# Side-chain replacements in a minibinder against a DUF2218 protein

The target is a DUF2218 domain-containing protein from Alcanivoracaceae: MATVHARLETPQPQRLLTRLGRHWGHKFEVEMEAGRLLVPFSDDARAWLQASDAVLEIRIEHPDQTGVDKLKGVVADHLQRFSKDEVLVFEWS

The starting design is a 67-residue minibinder: SAKEEAEKLYEKAKKELEKVYKESPEKFRKLIRKYRKKFEKFPKNKFDEEAYDKLVDEFWKKVHPEF

This is the structural model for those sequences.
């Protein structure tokens, strides 16, 4: 099981989390609560997002590194899509 | 007219976005912002911002079609 994490500083972490959850709720069986989002892309692949004061934390897991690398791009691109005018900086680790 | 100029700009944006959306998210994002700034110069009754936002979303869907 491969995993990756990012901490995204943003003035609108809850708004981005909510928009992402609404979008993916049409495609996956997401679990969304205030400030938390779980997106099960498959039985073995998922993303967790946590919004707090000015921060959106992201964790992604997939059975292999190639899948993690793909999902990093998927998650980052969707957050960028929903941010409209904000420049998002992702530091994956 | 301003409406005709906005429509020409929209078609130009569509052509350039079609060429760029596969290259990189950074180039694609920069191009989206470039055209949004150009469209801001038109009166709102001559430029349909919602139509531009929908066009951009259709290209994002092509980058990650299953997501």
């Amino acid at each position: 099981m491969a995993t990756v994490h990012a901490r995204l500083e943003t003035p609108q972490p809850q708004r981005l989390l909510t928009r992402l959850g609404r979008h993916w709720g049409h495609k996956f069986e997401v679990e969304m609560e205030a400030g938390r989002l779980l997106v099960p892309f498959s039985d073995d692949a998922r993303a967790w997002l946590q919004a707090s004061d000015a921060v959106l934390e992201i964790r992604i897991e997939h059975p292999d590194q190639t899948g993690v690398d793909k999902l990093k791009g998927v998650v980052a691109d969707h957050l960028q899509r929903f941010s409209k005018d904000e420049v998002l900086v992702f530091e994956w680790s | 007219s301003a409406k005709e100029e906005a429509e020409k700009l929209y078609e130009k944006a569509k052509k350039e976005l079609e060429k760029v959306y596969k290259e990189s998210p950074e180039k694609f994002r920069k191009l989206i912002r470039k055209y949004r700034k150009k469209f801001e110069k038109f009166p709102k009754n001559k430029f349909d911002e919602e139509a531009y936002d929908k066009l951009v979303d259709e290209f994002w869907k092509k980058v990650h079609p299953e997501f």

Every structure and outcome here is computed, and none comes from a binding experiment.

The binder meets the target with its second and third helices and its C-terminal tail. From helix 2, Pro25 rests against target Asp77 and Arg29 against target Gln80. From helix 3, Glu49 and Asp57 form salt bridges with target Lys84 and Arg81 respectively, while Trp60 lies across target Asp77 and Arg81. In the tail, His64 hydrogen-bonds to target Asp77, and Phe67 sits among nonpolar target side chains. All replacements are made in the binder, and each design is compared with the best design so far.

1. Arg29 to Asn, in helix 2, is predicted to be harmful. Arginine reaches target Gln80, which the shorter asparagine may fail to do, although the new complex is too uncertain to confirm this. The starting design stays.

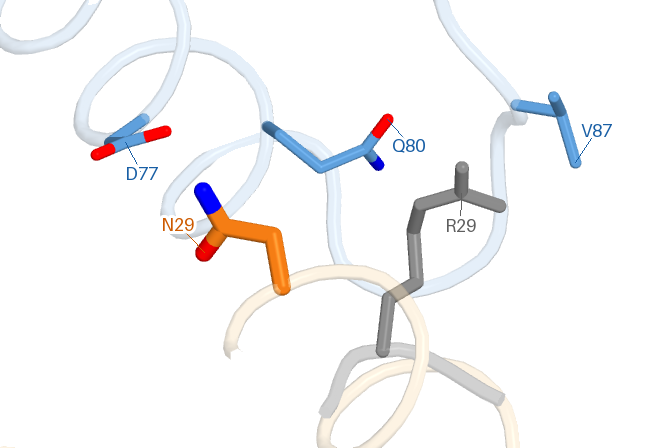
Arg29 to Asn, with the old side chain gray, the new one orange, and target Asp77, Gln80 and Val87 blue. These views use one predicted model apiece and draw its polar contacts as dashes; the text goes by what most predictions agree on, which may be fewer bonds.

2. Arg36 to Lys, also in helix 2, is predicted to be harmless, changing little either way. Arginine lies near another positive charge, target Lys84, whereas lysine forms a salt bridge with target Asp85. The apparently better pairing brings no clear gain, so Arg36 stays.

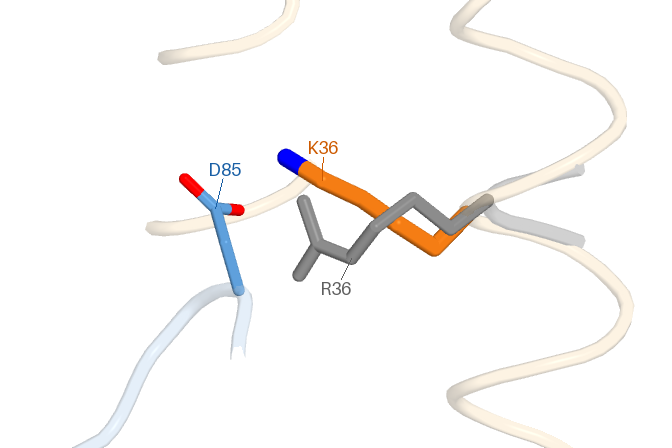
Arg36 to Lys beside target Asp85, with the old binder overlaid on the new pose.

3. His64 to Tyr, in the tail, is predicted to be helpful. Both rings touch target Val74, Asp77 and His78 and hydrogen-bond to Asp77, while elsewhere binder Arg29 leaves target Gln80. These contacts do not explain the gain, though the larger ring may cover the target helix more fully. Tyr64 is carried forward.

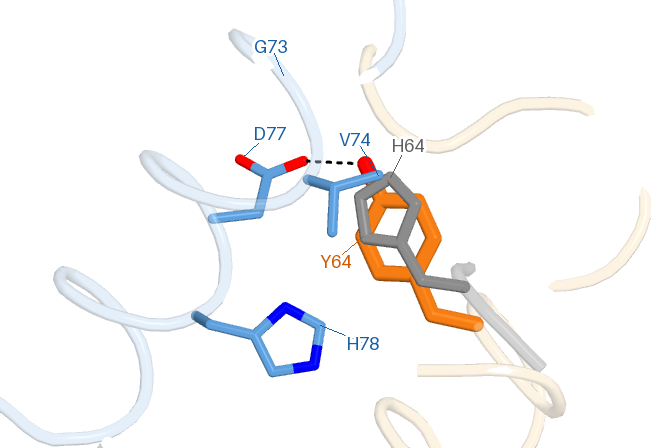
His64 to Tyr with target Gly73, Val74, Asp77 and His78.

4. Phe67 to Gly, at the binder's last residue, is predicted to be very harmful. The phenyl ring nestles among target Trp24, Phe28, Phe41, Leu71 and Val74, and the residue makes backbone hydrogen bonds with target His23, Trp24 and His78. Glycine presumably leaves this pocket empty, and the binder cannot be placed reliably.

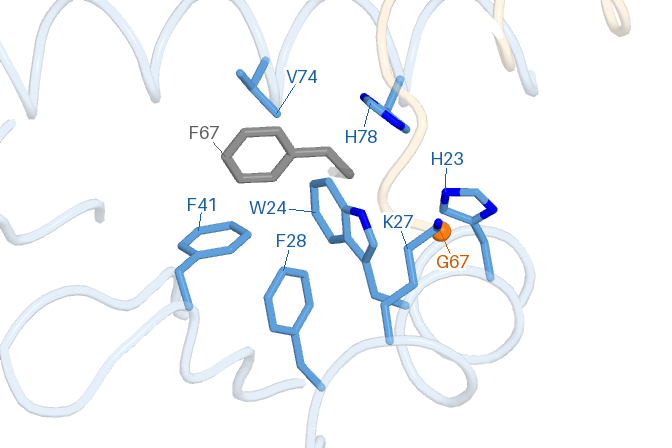
Phe67 to Gly, overlaid on the earlier pose, with target Trp24, Phe28 and Phe41.

5. Phe67 to Glu is also predicted to be strongly harmful. No trustworthy arrangement emerges. A likely reason is that a carboxylate would have to shed water to enter the ring's largely nonpolar pocket.

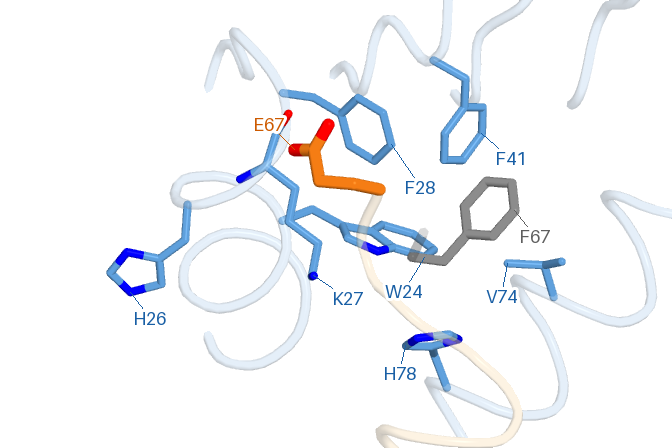
Phe67 to Glu, overlaid on the earlier pose, near target Trp24, Lys27 and Phe28.

6. For Phe67 to Ile, the predicted effect is again very harmful. The binder's position is uncertain, but nonpolar character alone seems insufficient: a short, branched side chain probably cannot match a flat ring against the target's aromatic residues. Phe67 stays.

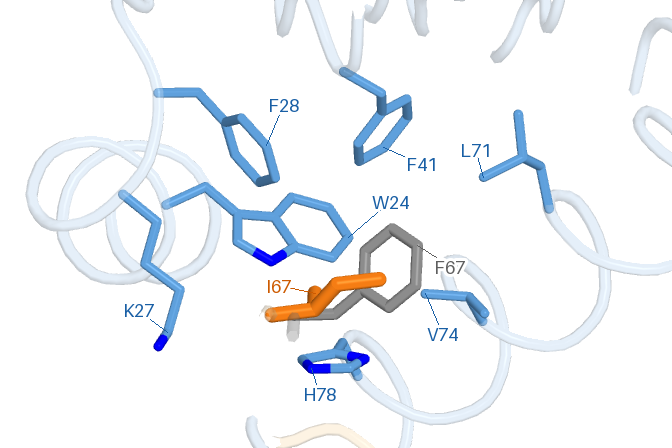
Phe67 to Ile among target Trp24, Phe28, Phe41, Leu71 and Val74.

7. Asp57 to Asn in helix 3 and Pro65 to Ser in the tail are together predicted to be very harmful. The first removes the charge that pairs with target Arg81. The second may loosen the tail, although proline only grazes target Lys27. The resulting structure is unreliable, neither replacement can be blamed alone, and both are dropped.

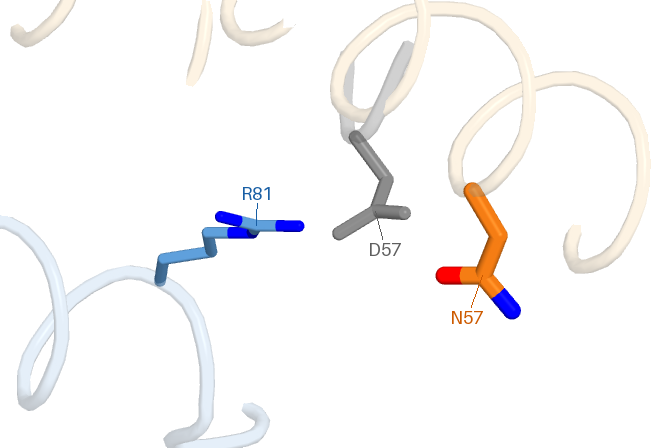
Asp57 to Asn, overlaid on the earlier pose, with target Arg81.

8. Arg29 to His in helix 2 and Trp60 to Leu in helix 3 are together predicted to be very helpful. Arg29, which by now forms a salt bridge with target Asp77, gives way to a ring that both hydrogen-bonds to that aspartate and rests against it. Leucine keeps tryptophan's contacts with target Asp77 and Arg81 and adds His78. Binder Phe28 and Ile32 now reach target Asp77, and Ile32 also meets target Gln80. The smaller pair may let the helices settle closer, and both are carried forward.

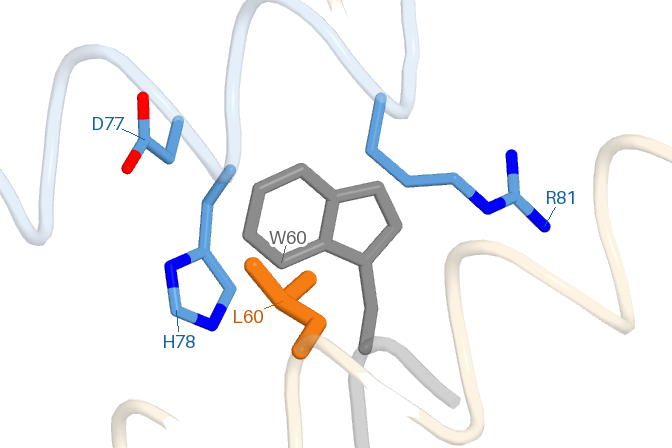
Trp60 to Leu with target Asp77, His78 and Arg81.

9. His29 to Arg, a reversal that leaves Leu60 in place, is predicted to be strongly harmful. Arginine touches target Asp77 and restores the salt bridge, and binder Arg36 and Phe67 gain hydrogen bonds. However, binder Phe28 and Ile32 lose their new contacts. His29 therefore matters in its own right and stays, probably because close packing is worth more here than a charge pair.

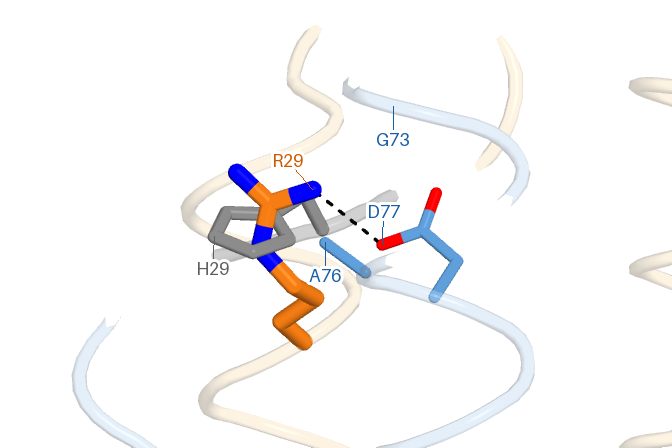
His29 to Arg with target Gly73, Ala76 and Asp77.

10. Combining Arg36 to Thr with Lys37 to Trp, both in helix 2, is predicted to be very harmful. Tryptophan takes over Arg36's contact with target Val87, which Lys37 hardly reaches, but threonine only brushes target Gln80 and Glu86. Binder Arg33 also loses its hydrogen bond to the backbone of target Leu88. The losses may outweigh the added ring, though the two effects cannot be separated. Neither replacement is kept.

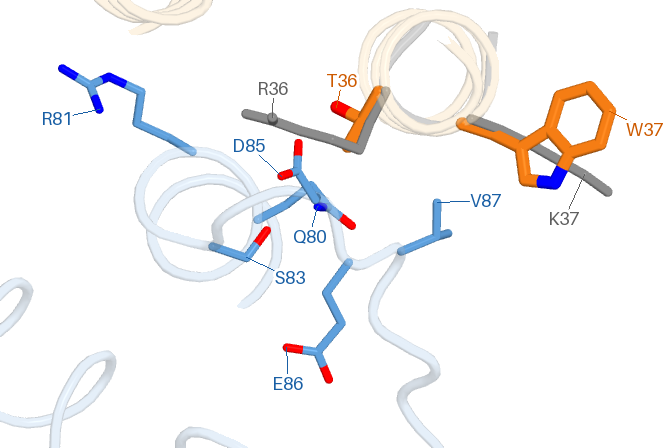
Arg36 to Thr and Lys37 to Trp near target Gln80, Glu86 and Val87.

11. Tyr64 to His, restoring the original tail residue, is predicted to be very harmful. Histidine keeps the contacts with target Val74, Asp77 and His78 and adds a hydrogen bond to Lys70. It loses target Gly73, which tyrosine touches and hydrogen-bonds through the backbone in the best design so far. Several helix 2 contacts also change, suggesting that tyrosine's reach helps seat the whole binder. Tyr64 stays.

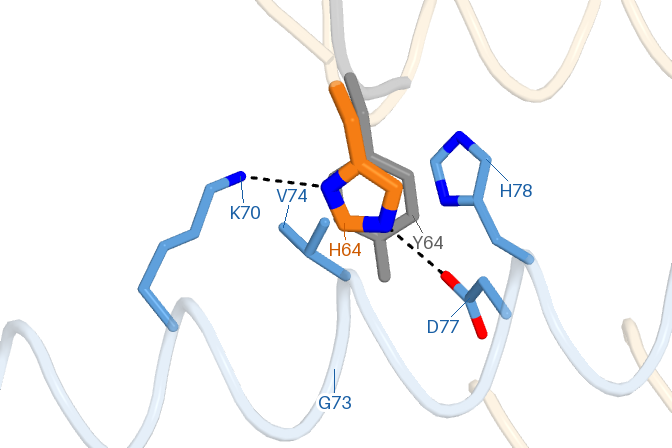
Tyr64 to His with target Lys70, Gly73, Val74, Asp77 and His78.

12. In the tail, Glu66 to Phe is predicted to be strongly harmful. Glutamate forms a salt bridge with target Lys70, which an uncharged ring cannot replace. That loss is a plausible cause, but the new contacts are uncertain. Glu66 stays.

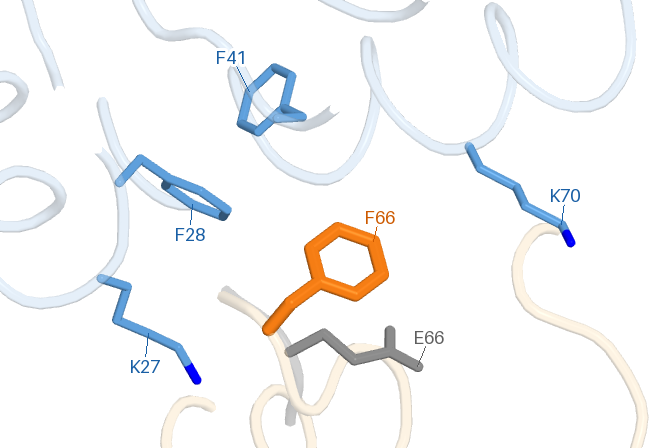
Glu66 to Phe near target Lys27, Phe28, Phe41 and Lys70.

13. Leu60 to Thr with Tyr64 to Phe is predicted to be very harmful. Threonine offers less nonpolar surface to target Asp77, His78 and Arg81, and phenylalanine lacks the hydroxyl available for bonding to target Gly73 and Asp77. Either loss could explain why no dependable pose appears, and the pair is dropped.

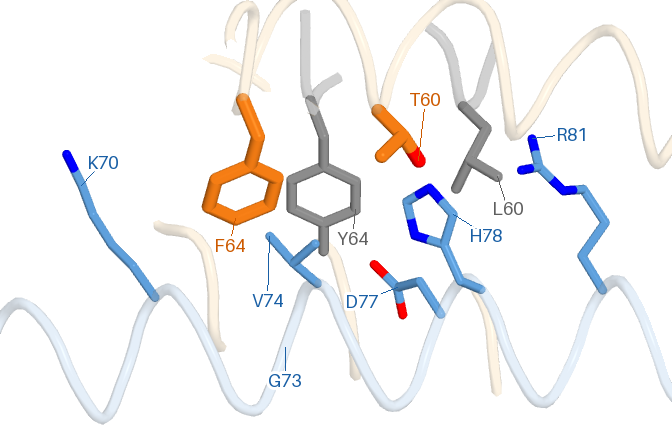
Leu60 to Thr and Tyr64 to Phe with target Gly73, Asp77, His78 and Arg81.

14. Ile32 to Tyr, in helix 2, is predicted to be very harmful. Isoleucine fits against target Asp77 and Gln80, whereas tyrosine meets target Lys84 in a shifted complex. Helix 3 gains contacts, but binder Phe28 and His29 both leave target Asp77. The ring is probably too bulky for the original space, and Ile32 stays.

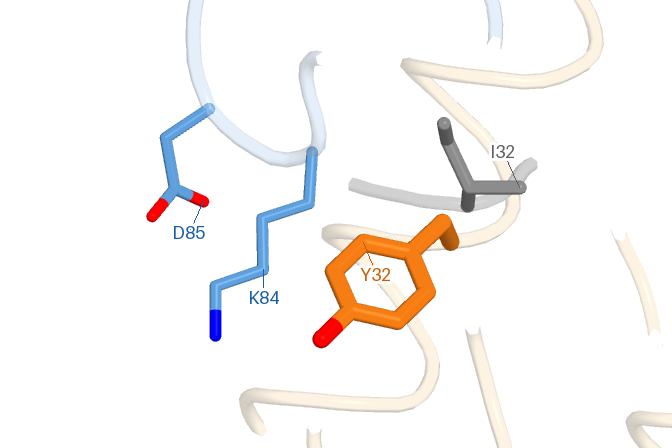
Ile32 to Tyr near target Lys84 and Asp85, with the old binder overlaid on the new pose.

15. For Pro65 to His with Glu66 to Asp, the predicted effect is strongly harmful. Proline has little contact with target Lys27 but may shape the tail, and aspartate keeps the charge but may fall short of target Lys70. The model is too uncertain to distinguish these explanations, and neither replacement is kept.

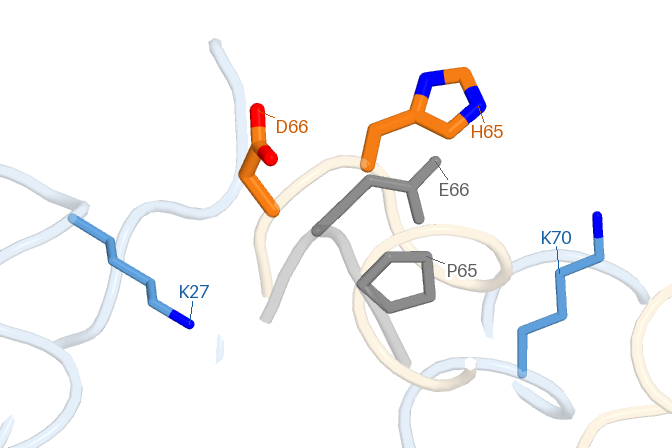
Pro65 to His and Glu66 to Asp with target Lys27 and Lys70.

16. Phe67 to Leu is predicted to be very harmful. As with isoleucine, the binder finds no convincing placement. This supports the inference that the pocket lined by target Trp24, Phe28 and Phe41 favors the size and flatness of phenylalanine, which stays.

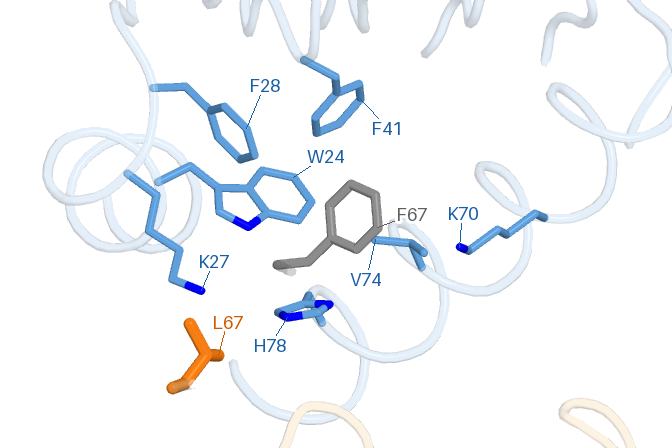
Phe67 to Leu, overlaid on the earlier pose, among target Trp24, Phe28 and Phe41.

17. Leu60 to Gln is predicted to be strongly harmful. Although leucine's target neighbors, Asp77, His78 and Arg81, are polar, it probably lies against their carbon-rich parts, where an amide would fit poorly. The new geometry is unresolved, and Leu60 stays.

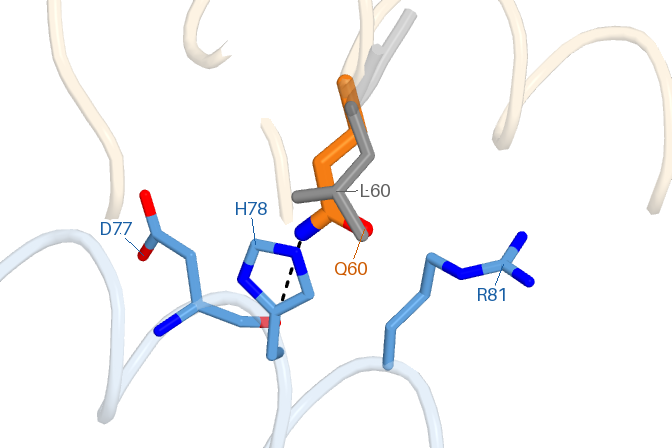
Leu60 to Gln with target Asp77, His78 and Arg81.

18. His29 to Asn is predicted to be very harmful. Asparagine bonds to the backbone of target Gln80 and Lys84 instead of holding Asp77. The binder shifts, and its Phe28 and Ile32 lose their packing on the target helix. Being smaller than arginine is apparently not enough, and His29 stays.

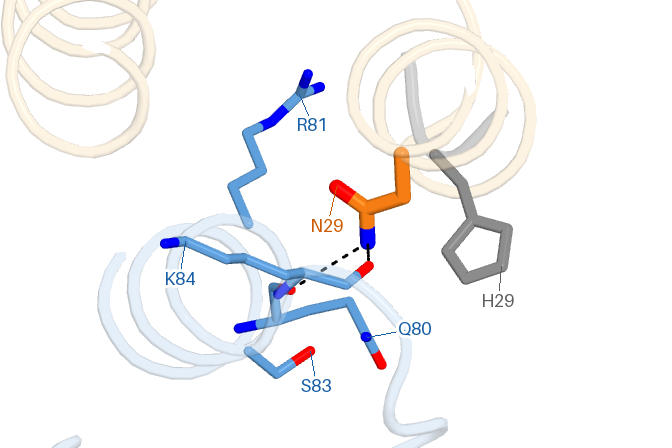
His29 to Asn near target Gln80 and Lys84, with the old binder overlaid on the new pose.

19. Glu40 to Leu, in helix 2, is predicted to be helpful. Glutamate scarcely reaches target Asp85, while leucine rests against both Asp85 and Glu86. The gain plausibly comes from adding packing while removing a negative charge beside an acidic loop. Leu40 is carried forward.

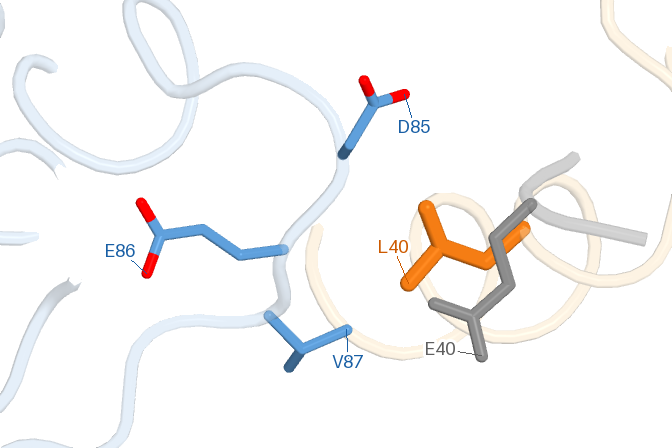
Glu40 to Leu with target Asp85, Glu86 and Val87.

Design 19 is the best overall and is predicted to be far better than the start, with a confidently modelled interface. It combines Arg29 to His, Glu40 to Leu, Trp60 to Leu and His64 to Tyr.

Its sequence is: SAKEEAEKLYEKAKKELEKVYKESPEKFHKLIRKYRKKFLKFPKNKFDEEAYDKLVDEFLKKVYPEF

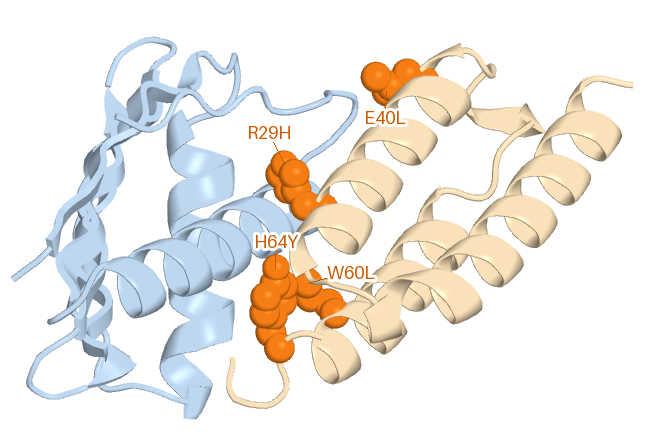
The final complex, with the target pale blue, the binder pale orange and the side chains that differ from the start as orange spheres.

The predictions favor a binder that fills the target's aromatic pocket with Phe67 and closely surrounds target Asp77. Around that aspartate, they favor hydrogen-bonding rings at binder His29 and Tyr64 and compact nonpolar side chains at Ile32 and Leu60, with Phe28 alongside. At the edges, they favor binder Leu40 against the target's acidic loop and Glu66 opposite target Lys70. Binder Asp57, paired with target Arg81, also seems worth keeping, as do binder Arg36 and Pro65, though that evidence comes from double replacements. The predictions argue against glycine, glutamate or aliphatic residues at binder position 67, arginine or asparagine at 29, a bulky ring at 32 and polar side chains at 60.